Sequence changes in a nanobody designed against an ABM domain-containing protein

The target is a bacterial ABM domain-containing protein: MILRLWRTRIVLARESEYQRFANERSLPMFRSQSGFLGLYFSGSGEERVVVTVWTSGSAAEALEVSPTYLSTVAAIQEQGFLRPPQSVEVLEIQGTTFPT

The starting nanobody, numbered sequentially along its chain, is: DVQLVESGGGLVQPGGSLRLSCAASGDLSNVVVTGWYRQAPGKQRELVATITREGVAVYADSVKGRFTISRDNAKNTVYLQMNSLRPEDTAVYYCNAKTFRLNRPSEFYWGQGTLVTVSS

The predicted pose of the binder on its target:
């Protein structure tokens, strides 16, 4: 399994617009991707992180070239509430556990 | 490392056309998306168009129908055909390349930019 971390800063006064975009546009886009297993939207202050979980490295790579993903990237950047720095990390999950 | 060199910027009248080129060199094996961004004076850098290695193109809403991104894999060159230019298209246009590597940060490479001025 693969962990993907996307990080950004935002204009804090526009946090509600960011969250609306995340829930209404980004989430349906991620749910449409083959090999998507789940996500966390998180952050503090001006910092935001989107954590997504994928079945394989091939699934995470397919996201990067997906037309729906690339369209979503263009749309969020046109909103104007994102601030640098931005980063993406793609990591192998080496272990996991959740309480039941 | 990836090196990107833009060319083709200049002065053009409203309604005119211009073609930008981005020549890529270096280690291109991990580049998955190449694209064009622009930055107008006093504004943030914004995405214009992207194209995948397989030729799948995506456009910002502001340029859709007027701009076309294409690539020549033999020359490792990406083009932006800009038609029906407007004064609001005036900006420095930057070529960008994004990599994908497992267990590594994604890398973003930028060219130095080429100026496009649209004025009557």
């Amino acid at each position: 399994m693969i962990l993907r971390l996307w990080r950004t800063r935002i204009v804090l006064a526009r946090e509600s617009e960011y969250q609306r975009f995340a829930n209404e546009r980004s989430l349906p886009m991620f749910r449409s991707q083959s090999g998507f297993l789940g996500l966390y939207f998180s952050g503090s202050g001006e910092e935001r992180v989107v954590v997504t979980v994928w079945t394989s490295g091939s699934a995470a790579e397919a996201l990067e070239v997906s037309p729906t993903y690339l369209s979503t990237v263009a749309a969020i950047q046109e909103q104007g509430f994102l601030r640098p720095p931005q980063s993406v990390e793609v990591l192998e999950i080496q272990g996991t556990t959740f309480p039941t | 490392d990836v090196q990107l060199v833009e060319s083709g910027g200049g002065l053009v009248q409203p309604g005119g056309s211009l073609r930008l080129s981005c020549a890529a060199s270096g280690d291109l094996s991990n580049v998955v998306v190449t694209g064009w961004y622009r930055q107008a004076p006093g504004k943030q850098r914004e995405l214009v168009a992207t194209i995948t290695r397989e030729g799948v193109a995506v456009y910002a809403d502001s340029v859709k129908g007027r701009f076309t991104i294409s690539r020549d894999n033999a020359k490792n060159t990406v083009y932006l055909q800009m038609n029906s230019l407007r004064p609001e298209d005036t900006a420095v246009y930057y070529c960008n390349a994004k990599t994908f590597r497992l267990n590594r940060p994604s890398e973003f490479y930028w060219g130095q930019g080429t100026l496009v001025t649209v004025s009557s």

Every structure here, and every gain, loss or lack of change, is estimated by computation rather than measured.

Round 1. The binder replacements V31I/A57T are predicted to be tolerated, with no real change, and the starting design stays in place. Position 31 is in CDR1 and position 57 in CDR2, but neither keeps steady contact with the target before or after. A slightly larger side chain probably matters little when it has no partner to reach.

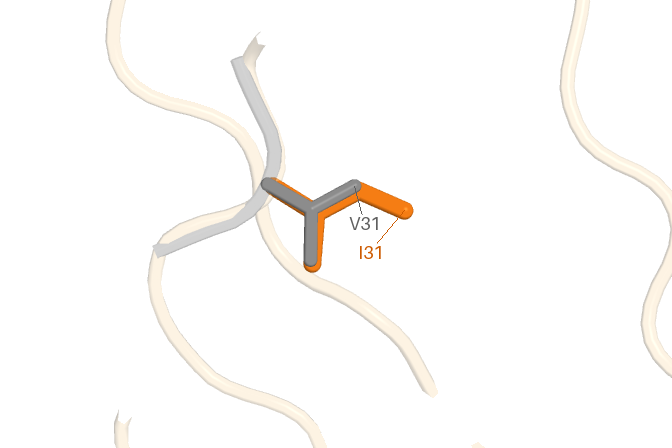
V31I, with no target residue near enough to draw; close-ups show old side chains in gray, new ones in orange and any target residues in blue. Each close-up shows one of several predicted models, with close polar atoms joined by dashes; the description keeps to bonds found in a majority of the models.

Round 2. K98Q/F100H, both in CDR3, comes out behind in the prediction and is dropped. The binder's K98 forms a salt bridge with target E64, despite lying near the similarly charged target R4. Q98 avoids that repulsion but offers E64 only a neutral hydrogen bond. H100 touches the same target residues as F100 (A60, E61, E64 and V90) with a smaller, more polar ring, while binder N103 stops resting against target E92. Losing the charge pair, the greasier ring or both could explain the decline.

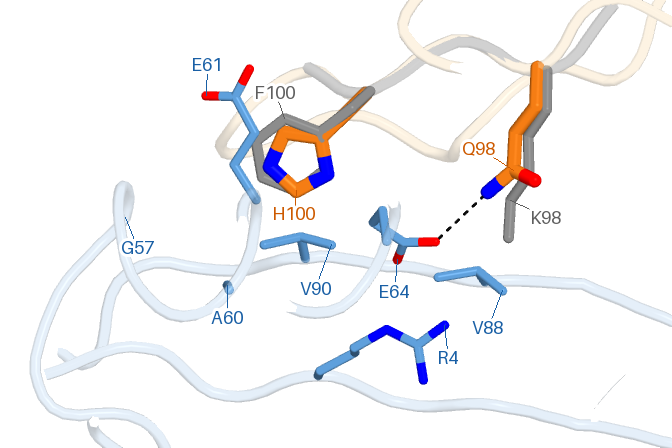
K98Q/F100H among target residues including R4, A60, E61, E64 and V90.

Round 3. T50W/S106A is predicted to be advantageous and becomes the best design so far. In CDR2, T50 only grazes target L70, whereas W50 lies against both L70 and V73 on a target helix, although binder V33 loses its own contact with L70. In CDR3, A106 keeps the packing and backbone hydrogen bond that S106 makes with target V88. Both replacements put more hydrophobic side chains against hydrophobic partners, a plausible source of the gain, but their shares cannot be separated.

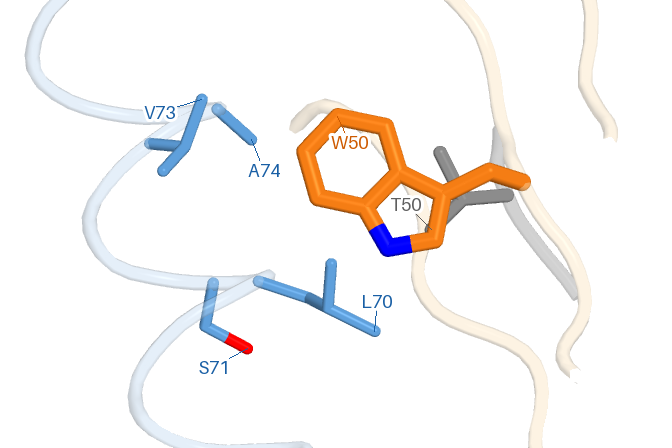
T50W beside target L70, S71, V73 and A74.

Round 4. With L102I/A106P, the prediction falls behind the round 3 design, which is kept. In CDR3, I102 retains the contacts of L102 with target I2 and E92 and trades V90 for G57. P106 still touches target V88, but the backbone hydrogen bond is gone. Proline has no amide hydrogen to donate, which makes it the likelier culprit at a position that pairs with a target strand.

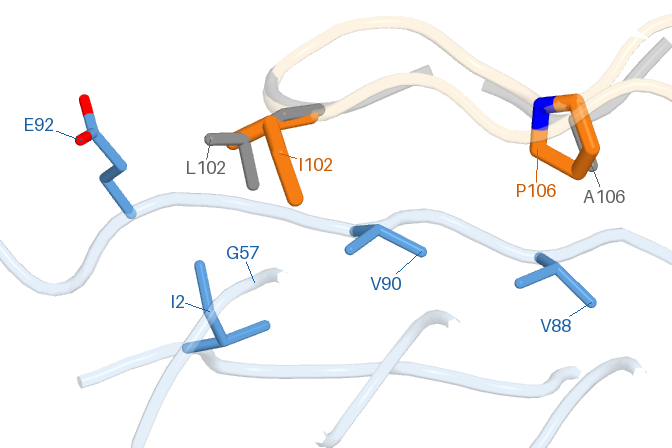
L102I/A106P with target I2, G57, V88, V90 and E92.

Round 5. V33F/L102A is predicted to be severely damaging and is discarded. Beforehand, V33 in CDR1 just brushes target E64, V65 and L70, while L102 sits against target I2, V90 and E92. The variant cannot be placed on the target with confidence, so its contacts are unknown. Alanine may leave a gap where the leucine was, or phenylalanine may crowd the helix.

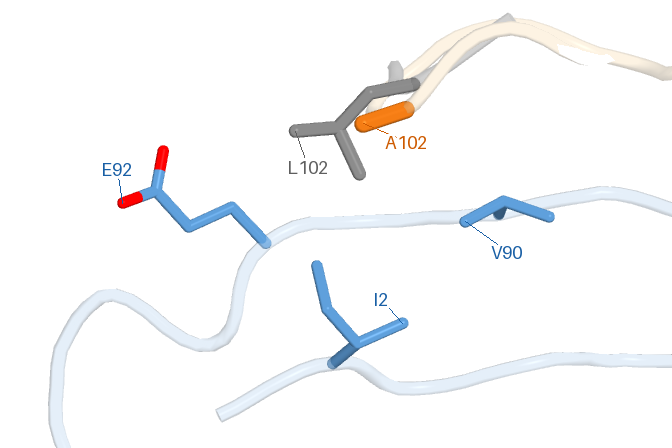
L102A and target I2, V90 and E92.

Round 6. N103I/R104N, in CDR3, comes out far behind in the prediction and is not carried forward. The binder's N103 hydrogen-bonds to both the backbone and side chain of target E92. I103 keeps the backbone pairing with target V90 and lies against L91 and E92, but its hydrocarbon side chain cannot supply those polar bonds. Binder L102 also slips away from V90 and E92. Position 104 has only glancing contact either way, so the lost hydrogen bonds are the more obvious suspect.

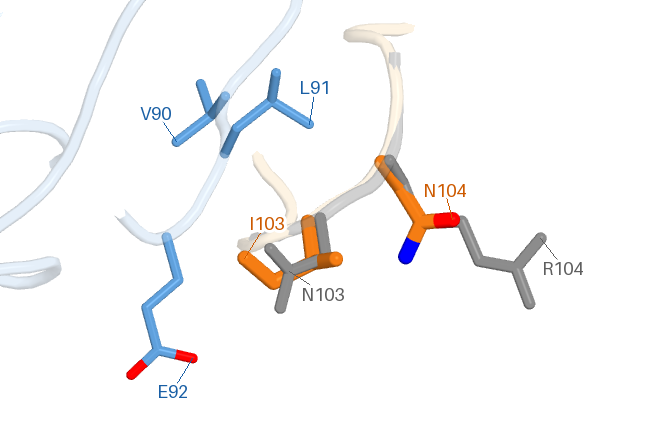
N103I/R104N next to target V90, L91 and E92.

Round 7. For L102W/R104F, the prediction is heavy damage, and the round 3 design stands. The replacements put large rings where L102 fits against target I2, V90 and E92 and where R104 skims target E89 and V90. No reliable binding arrangement emerges. Tryptophan may be too bulky for the leucine's space, although the phenylalanine could also contribute.

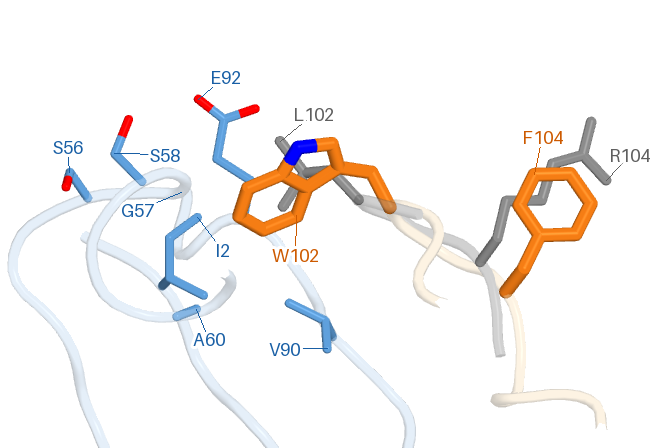
L102W/R104F with target residues including I2, G57, V90 and E92.

Round 8. The CDR2 pair T52N/V58A is predicted to be damaging and is set aside. N52 stays against target V65 and adds a hydrogen bond to its backbone. A58 still reaches target L70 but loses the contact V58 has with S71. Elsewhere, binder V33 settles onto target V65 and L70, and framework L47 onto target V73. The shorter side chain at 58 may cover the helix less well, but with these gains the contacts do not clearly explain the result.

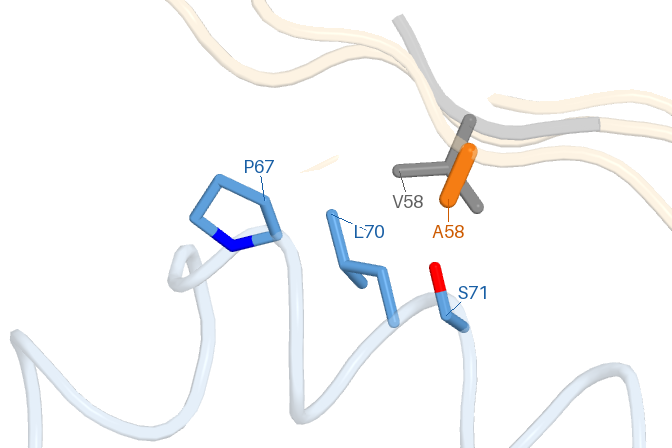
V58A facing target P67, L70 and S71.

Round 9. V32F/W50F trails the best design so far in the prediction, so neither replacement is kept. In CDR1, F32 turns the light touch of V32 into packing against target E61 and V65. F50 meets target L70 and V73 as the tryptophan does, and binder V33 regains L70. In CDR3, however, L102 loses target I2 and N103 no longer leans on target E92. Extra bulk at 32 might shift the binder enough to loosen that end of the interface.

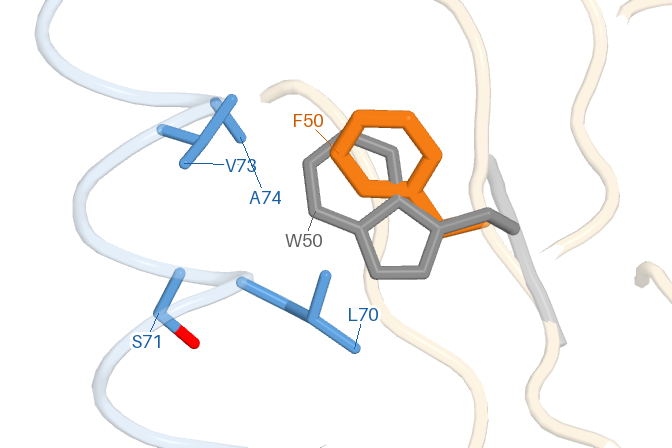
W50F alongside target L70, S71, V73 and A74.

Round 10. N103H/R104V is predicted to be damaging, leaving the best design so far unchanged. H103 preserves the backbone bond to target V90 and still touches E92, but lacks the asparagine's hydrogen bonds to that residue. V104 only grazes V90. Binder L102 loses E92, while binder V33 picks up target L70. Together with round 6, this suggests that the size and geometry of asparagine suit position 103, although both rounds also alter 104.

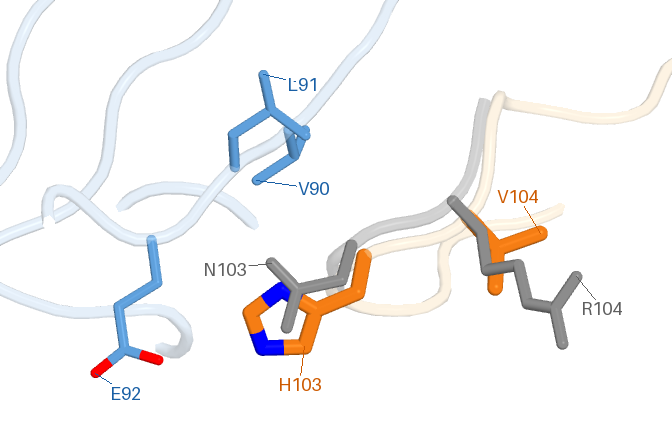
N103H/R104V near target V90, L91 and E92.

Round 11. R104H/P105Y comes out ahead in the prediction, and both replacements are carried forward. Where R104 makes only passing contact, H104 forms a backbone hydrogen bond with target V90. P105 touches target E89, whereas Y105 spreads over S87 and E89 and hydrogen-bonds to the latter. Binder L102 shifts from target V90 and E92 toward G57. Removing the proline may let CDR3 align more closely with the target strand while the tyrosine covers more of it.

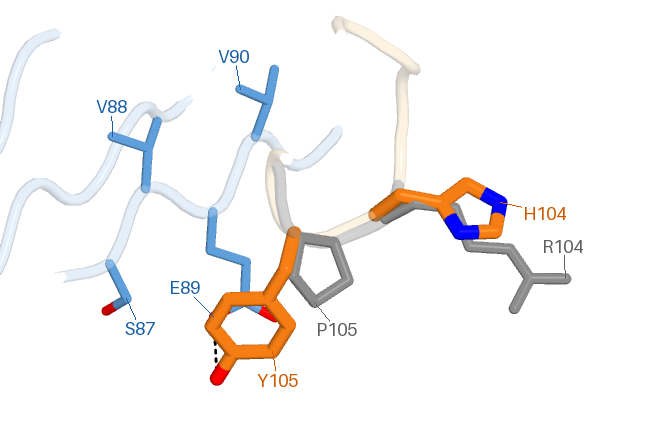
R104H/P105Y along target S87, V88, E89 and V90.

Round 12. F100E/L102I falls far behind the round 11 design in the prediction and is abandoned. Before the change, F100 nestles among target A60, E61, E64 and V90, and L102 touches I2 and G57. Afterward, the model finds no convincing placement for the binder. Glutamate at 100 would remove the ring and bring a negative charge next to the target's acidic E61 and E64, a likelier problem than exchanging leucine for its isomer.

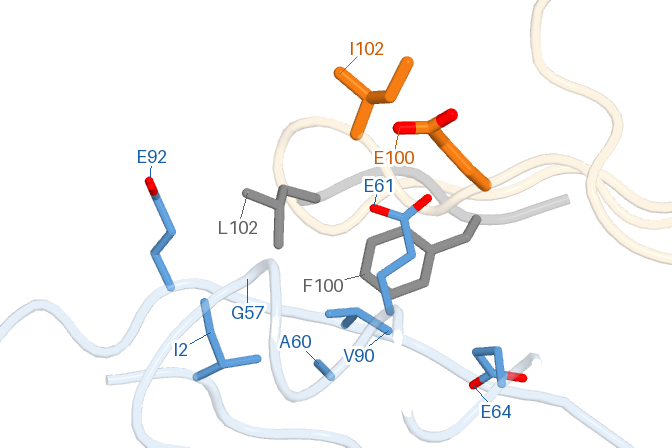
F100E/L102I laid onto the earlier design's pose, with target residues including I2, A60, E61, E64 and V90.

Round 13. L102I/F108Y is predicted to be advantageous and gives a new best design so far. I102 keeps target I2 and G57 and also reaches E92. At CDR3 position 108, phenylalanine has no steady contact and tyrosine just brushes target V88. Framework Q44 loses a hydrogen bond to the backbone of target L82. These small shifts do not establish which replacement helps. Still, isoleucine is evidently acceptable at 102 here, which points toward A106P and F100E as the trouble in rounds 4 and 12.

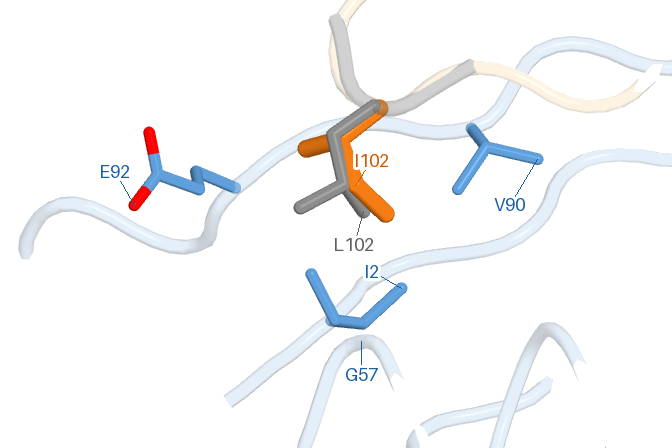
L102I amid target I2, G57, V90 and E92.

Round 14. The prediction puts F100I/Y105L far behind, and the round 13 design is retained. Of the target residues that F100 touches, I100 keeps E64 but loses A60, E61 and V90. L105 still meets target E89, but without the tyrosine's hydrogen bond or its contact with S87. Both replacements are hydrophobic, so that property alone seems insufficient: the reach and flat shape of a ring probably matter at one or both positions.

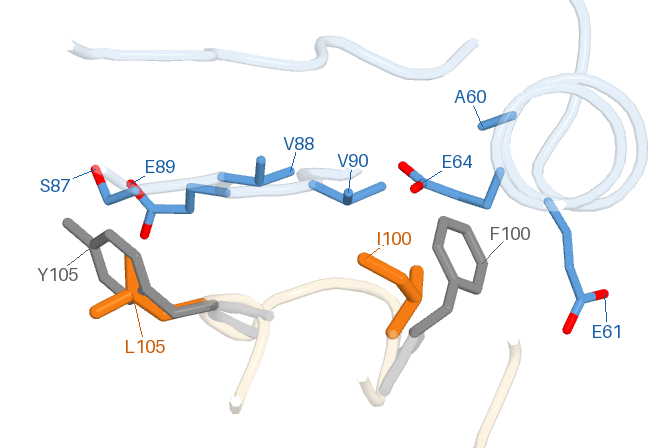
F100I/Y105L with target residues including A60, E61, E64, S87, E89 and V90.

Round 15. W50V/A106I comes out ahead in the prediction and becomes the best design so far. I106 keeps the backbone bond to target V88 and extends its packing to E64 and V90, apparently filling space that alanine leaves open. The smaller V50 holds on to target L70 but gives up V73. Binder V33 gains target V65, and framework E46 meets target Q77, though near the like charge of E78. Binder V56 leaves target P67, and binder D61 loses both its backbone hydrogen bond and its charge conflict with E78. The better fit at 106 is an appealing explanation, but the wider rearrangement could also matter.

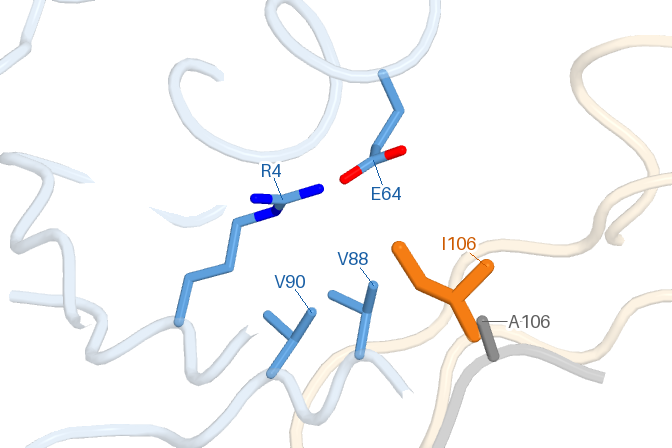
A106I with target R4, E64, V88 and V90.

Round 16. V50L/I106Y is predicted to be damaging and is not adopted. Y106 keeps the isoleucine's contacts and adds hydrogen bonds to target R4 and E64, but L50 only skims target L70. Binder V32 and V33 both lose target V65, and Q44 loses target R83, while the V56 and D61 contacts return, charge conflict included. The larger side chains may reseat the binder at a cost that the new hydrogen bonds do not repay.

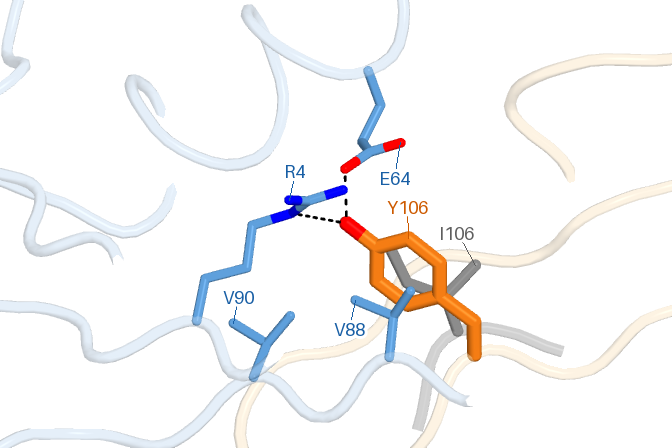
I106Y beside target R4, E64, V88 and V90.

The best design overall comes from round 15 and differs from the start by T50V/L102I/R104H/P105Y/S106I/F108Y. It is predicted to be far better than the starting nanobody, with a confidently modelled interface.

Its sequence is: DVQLVESGGGLVQPGGSLRLSCAASGDLSNVVVTGWYRQAPGKQRELVAVITREGVAVYADSVKGRFTISRDNAKNTVYLQMNSLRPEDTAVYYCNAKTFRINHYIEYYWGQGTLVTVSS

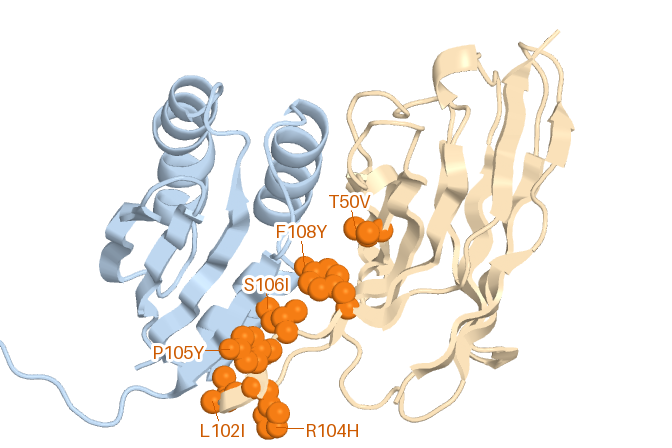
The final complex, with the target in pale blue, the binder in pale orange and side chains that differ from the start as orange spheres.

Against this target, the predictions favor a CDR3 that runs along the strand, with binder positions 103 and 104 pairing their backbones with target V90, and 106 with target V88. They favor asparagine at 103 beside target E92, histidine at 104, tyrosine at 105 over target S87 and E89, and isoleucine at 106 against target E64, V88 and V90. Nearby, the preferred residues are lysine at 98 to pair with target E64, phenylalanine at 100 to span helix and strand, and a medium-sized aliphatic residue at 102 against target I2 and G57.

On the helical side, the favored design covers target V65, P67 and L70 with compact binder residues (V32, V33, V50, T52 and V58), while framework L47 rests on target A74. The predictions argue against proline at 106, an acidic or non-aromatic residue at 100, very small or very large side chains at 102, added bulk at 32 or 33, and losing the hydrogen bonds to target E92. Since every round changes a pair of residues, each of these preferences is an inference from paired results.